The target was a zinc finger DksA/TraR C4-type domain-containing protein from Cryobacterium.

Target sequence, possibly a single domain: MPSNPLTPDELHAFDLLLTEHRTEITDKIQGLADTFAGVQGARSDGSTDGAHDAEASSLRTEWSRMSKFQGEFATELDAIDRALARVADGSYGFCSRGGERIGQERLEYRPASELCIDCARQLESSRRR

Starting nanobody, numbered sequentially like the target: QVQLQESGGGLVQAGGSLRVSCAASGRNFPALYAAWFRQAPGKEREFLAAMGLLGTTKYGDSVRGRFTISRDYAKNSVDLQLDGLRPEDTAVYYCAASYYFYGVPDPEAYDYWGQGTQVTVSS

Every structure and binding outcome described here came from computation rather than experiment.

## Variant 1

L53F+Y102D was computed to be unfavorable relative to the starting nanobody, which remained the reference. The swaps enlarged a hydrophobic CDR2 residue and replaced a CDR3 aromatic with an acid. Neither design had a reliable pose, so contacts could not explain the difference.

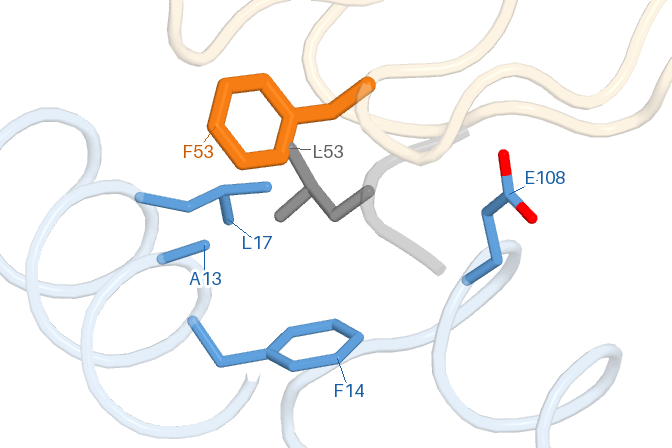
L53F near target Ala13, Phe14, Leu17 and Glu108, with the old side chain gray, the new one orange and target residues blue. Each close-up shows one of several predicted models, with close polar atoms joined by dashes; the description keeps to bonds found in a majority of the models.

## Variant 2

The pair L53Y+S98L was also computed to be unfavorable and was dropped. It put a bulky phenol in CDR2 and a hydrophobic side chain in CDR3, but the binder's placement remained uncertain.

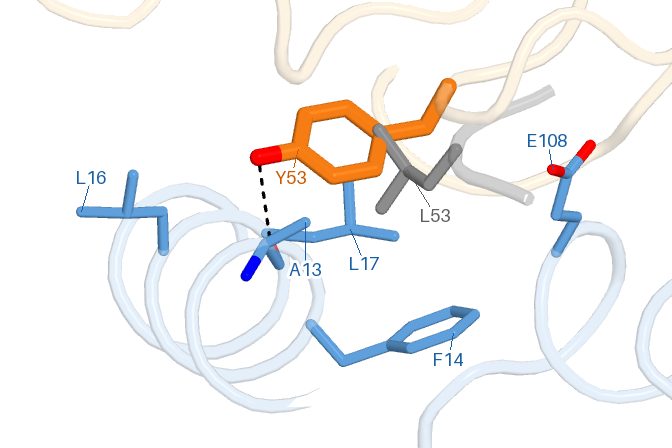
L53Y near target Ala13, Phe14, Leu16, Leu17 and Glu108.

## Variant 3

For Y33D+K58R, the computed effect was unfavorable, leaving the reference unchanged. CDR1 traded a ring for an acid, while CDR2 kept its positive charge. Again, no dependable pose emerged to interpret.

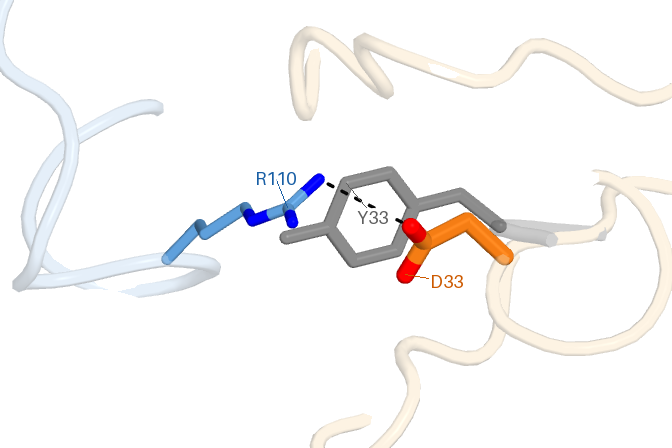
Y33D and target Arg110, with the old binder laid onto the new pose.

## Variant 4

P30G+A31G was computed to be favorable and became the reference. A pose could now be resolved, in which CDR1 Gly30 grazed target Ala13, and Gly31 grazed target Ala13, Leu16 and Leu17. Glycine's small size and flexibility may have let the loop settle against this helix, although neither swap was tested alone.

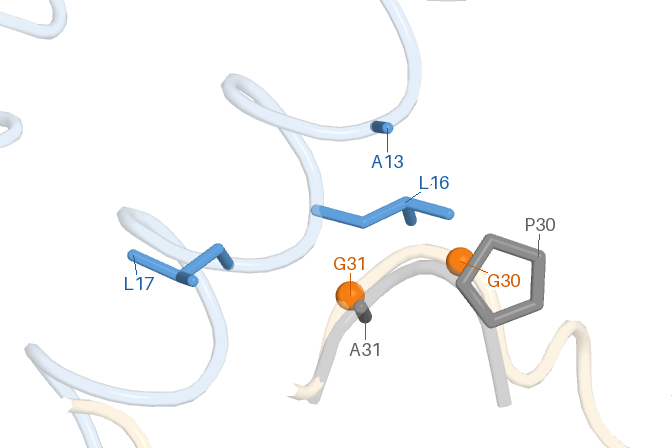
P30G+A31G beside target Ala13, Leu16 and Leu17.

## Variant 5

G52S proved strongly unfavorable in the computation and was discarded. CDR2 Gly52 had lightly touched target Glu108; with serine, the pose became uncertain. The position may have lacked room for a side chain or required a backbone shape that glycine adopts more easily.

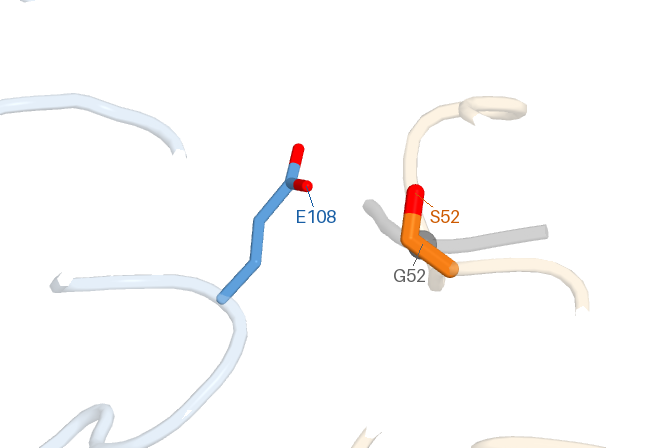
G52S beside target Glu108.

## Variant 6

Y100K was computed to be strongly favorable, giving a new reference. In CDR3, Tyr100 had packed against target His21 and hydrogen-bonded to target Glu76. Lys100 lay against His21 and Glu24 and formed a salt bridge with the latter, despite the like charge of target Lys28 nearby.

Elsewhere, binder Tyr102 replaced Phe101 against target Glu108 and Tyr109, binder Tyr112 gained a hydrogen bond to target Glu20, and binder Asn28 left target Leu16. The benefit could therefore have reflected this rearrangement as well as the charge pairing.

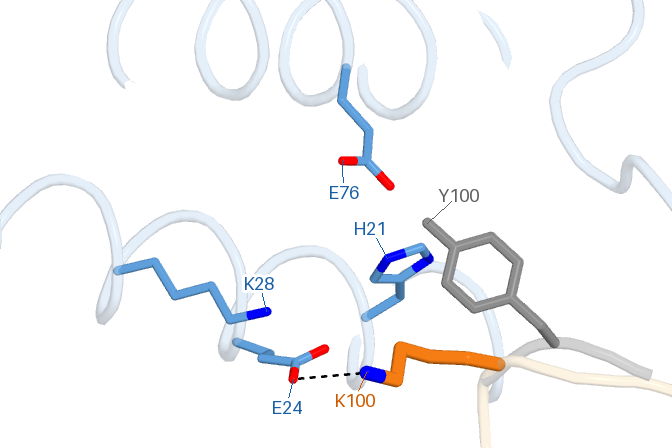
Y100K among target His21, Glu24, Lys28 and Glu76.

## Variant 7

The computed effect of F29S+Y99F was favorable, and both swaps entered the reference. CDR1 position 29 had no persistent contact before or after. CDR3 Tyr99 had rested on target Glu20, His21 and Glu24, whereas Phe99 packed against Leu17 and Glu20 and made a backbone hydrogen bond with His21. Losing the hydroxyl plausibly suited the hydrophobic Leu17, but the swaps were not separated.

Binder Asn28 regained target Leu16 and hydrogen-bonded to target Glu20, while framework Tyr73 reached target Asp9. Binder Lys100 lost its packing but kept its salt bridge, and Tyr112 lost its hydrogen bond.

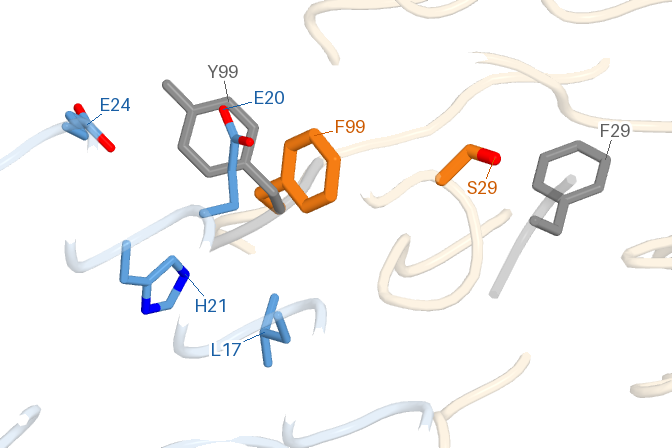
F29S+Y99F with target Leu17, Glu20, His21 and Glu24.

## Variant 8

K100Y+Y102K was computed to be roughly neutral, so the reference stood. Binder Tyr100 replaced the salt bridge with a hydrogen bond to target Glu24 and packing on His21 and Glu24. Binder Lys102 lost the ring's packing on target Glu108 and Tyr109, making only a backbone hydrogen bond with Tyr109. Binder Phe101 returned to Glu108, perhaps compensating.

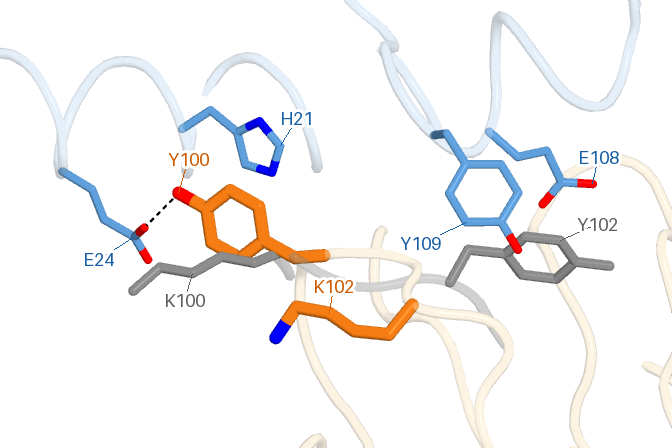
K100Y+Y102K with target His21, Glu24, Glu108 and Tyr109.

## Variant 9

On its own, K100Y made little computed difference and was not kept. Tyr100 again packed on target His21 and Glu24 and hydrogen-bonded to Glu24, while binder Phe99 lost its packing on target Leu17. Lysine's earlier advantage thus seemed to depend on the surrounding sequence: tyrosine now reached Glu24 too, and served about as well.

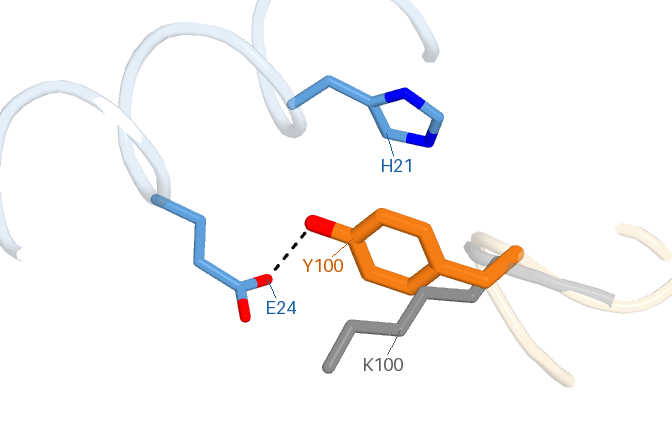
K100Y beside target His21 and Glu24.

## Variant 10

Y110L was computed to be about neutral, and the reference was retained. Neither side chain at this CDR3 position touched the target consistently. Binder Thr56 rearranged its contacts, Lys58 lost its hydrogen bond to target Tyr109, and Lys100 lost its salt bridge, suggesting that neither bond was indispensable.

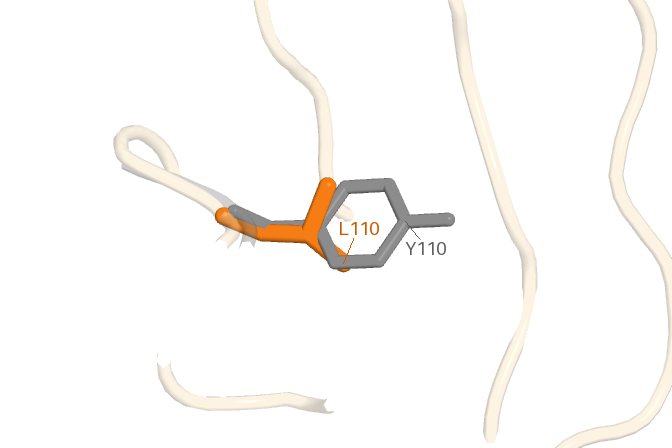
Y110L, with no target residue close enough to be drawn.

## Variant 11

F99L+Y102K was computed to be unfavorable and was set aside. Binder Leu99 preserved the phenylalanine's contacts and added target Glu24, but Lys102 only brushed target Tyr109, where tyrosine had packed on both Glu108 and Tyr109. Binder Lys100 lost its salt bridge, while Lys58 traded its hydrogen bond for a salt bridge with target Glu105. Since Y102K had been tolerated alongside K100Y, it could not simply take the blame.

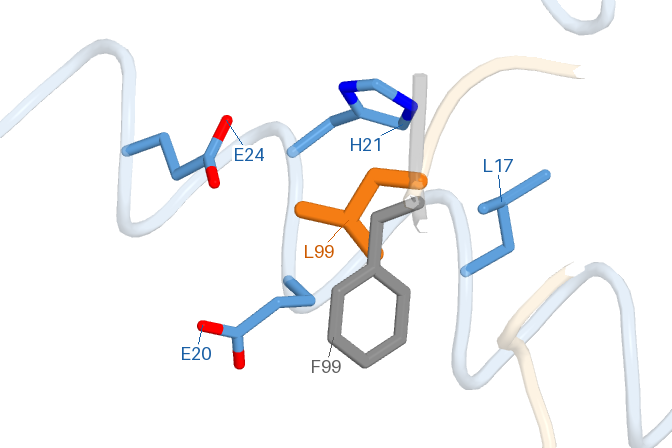
F99L with target Leu17, Glu20, His21 and Glu24.

## Variant 12

With Y33V+L54F, the computed outcome was strongly unfavorable, and the reference stayed. CDR1 Tyr33 had spanned target Leu17 and Glu108, hydrogen-bonding to the Glu108 backbone; the short valine merely grazed Leu17.

CDR2 Leu54 had nestled among target Leu6, Glu10, Phe14, Gln104, Leu107 and Glu108. Phe54 kept the backbone hydrogen bond with Glu108 and reached target Tyr92, but lost Glu10 and Gln104. Either the missing tyrosine or a poorer fit at position 54 could have been responsible.

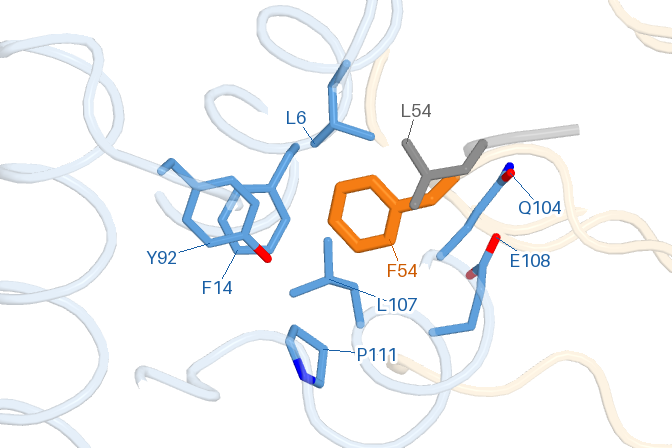
L54F among target Leu6, Phe14, Tyr92, Gln104, Leu107 and Glu108.

## Variant 13

G31F was computed to be strongly unfavorable and was not adopted. Glycine had skimmed target Ala13, Leu16 and Leu17, whereas phenylalanine packed on Ala13 alone. Binder Arg27 lost its salt bridge to target Glu20, and Asn28 its hydrogen bond to the same residue. The ring probably displaced CDR1 from a helix that it needed to approach closely.

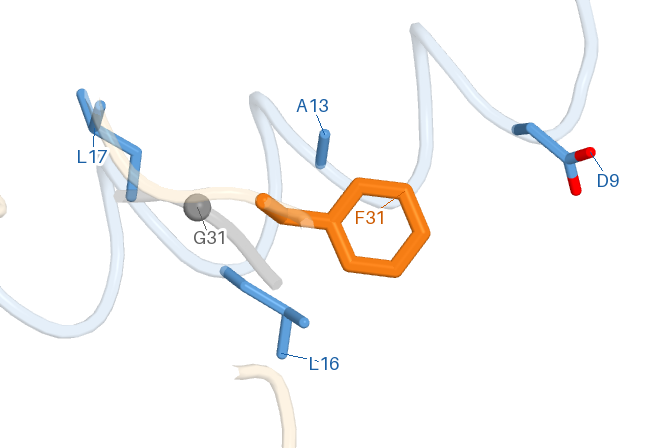
G31F near target Asp9, Ala13, Leu16 and Leu17.

## Variant 14

Computation found L53R strongly unfavorable, so the reference kept its leucine. That CDR2 residue had packed on target Ala13, Phe14 and Leu17, with a backbone hydrogen bond to Glu108. Arginine left no credible pose, probably because a long, charged side chain suited this hydrophobic patch poorly.

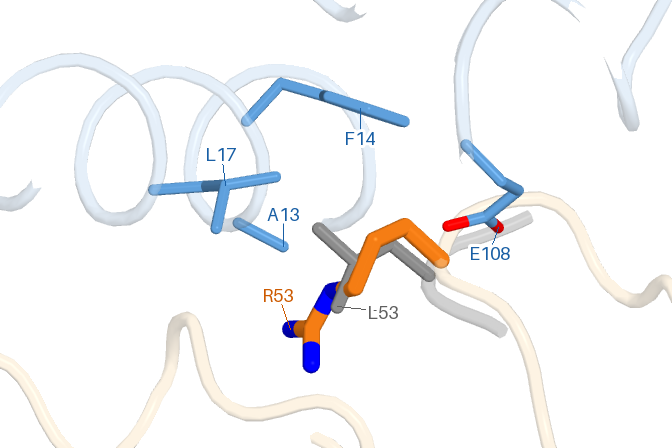
L53R near target Ala13, Phe14, Leu17 and Glu108.

## Variant 15

The combination G31L+L54W was computed to be strongly unfavorable and was rejected. It added bulk both where binder Gly31 had skimmed the target helix and where Leu54 had sat among target Leu6, Phe14 and Leu107. No reliable pose survived, and crowding at either site was a plausible cause.

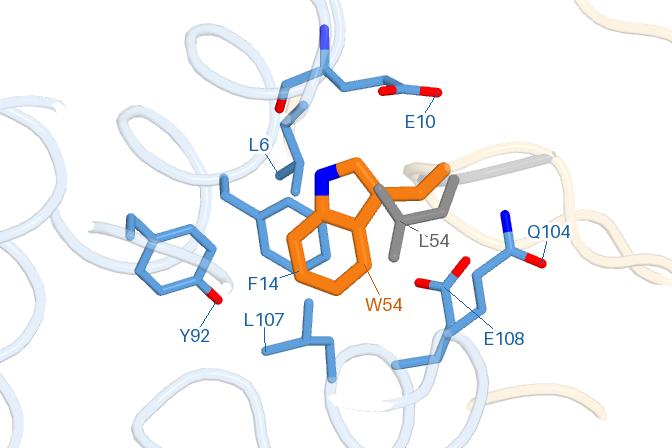
L54W laid onto the earlier design's pose, among target Leu6, Glu10, Phe14, Gln104, Leu107 and Glu108.

## Variant 16

Y33M+L54F gave a strongly unfavorable computed result, leaving the reference in place. Methionine lacked the ring and hydroxyl with which binder Tyr33 had engaged target Leu17 and Glu108, and phenylalanine enlarged the well-surrounded Leu54. The pose became uncertain, so their effects could not be disentangled.

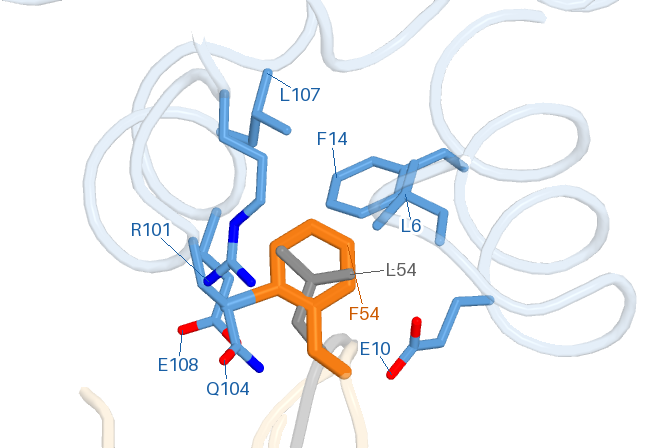
L54F near target Leu6, Glu10, Phe14, Gln104, Leu107 and Glu108.

## What the predictions favored

The best design was variant 7, carrying F29S+P30G+A31G+Y99F+Y100K. It had a confidently modelled interface and was computed to be far more favorable than the start.

Final nanobody: QVQLQESGGGLVQAGGSLRVSCAASGRNSGGLYAAWFRQAPGKEREFLAAMGLLGTTKYGDSVRGRFTISRDYAKNSVDLQLDGLRPEDTAVYYCAASFKFYGVPDPEAYDYWGQGTQVTVSS

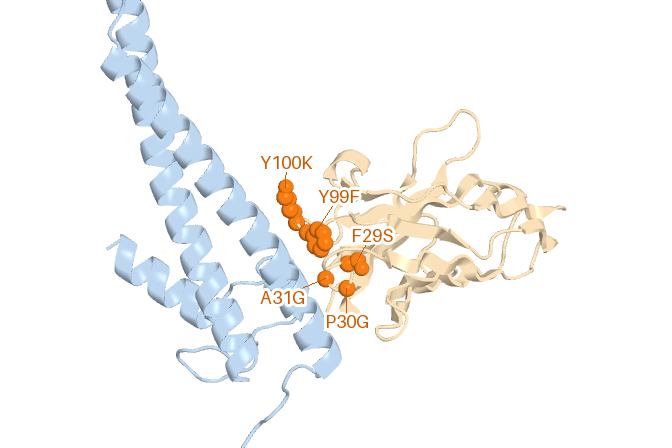
The final complex, with the target pale blue, the binder pale orange and side chains that differ from the start as orange spheres.

The predictions favored a binder that bridged the target's Ala13 to Glu24 helical face and its Gln104 to Tyr109 stretch. At the center, binder Leu53 and Leu54 supplied medium-sized hydrophobic side chains around target Phe14, while Tyr33 joined target Leu17 to the Glu108 backbone. Glycines at binder positions 30, 31 and 52 apparently allowed a close approach.

Around this core, binder Phe99 covered target Leu17 and Glu20, Arg27 and Asn28 offered polar partners to Glu20, and either lysine or tyrosine at position 100 engaged target Glu24. Binder Thr56, Lys58 and Tyr102 met the Gln104 to Tyr109 stretch through contacts that appeared more negotiable.

The changes to avoid, by these predictions, were bulk at binder position 31, serine at 52 and arginine at 53. Replacing Tyr33 and enlarging Leu54 also fared badly, although each was tried only alongside another swap.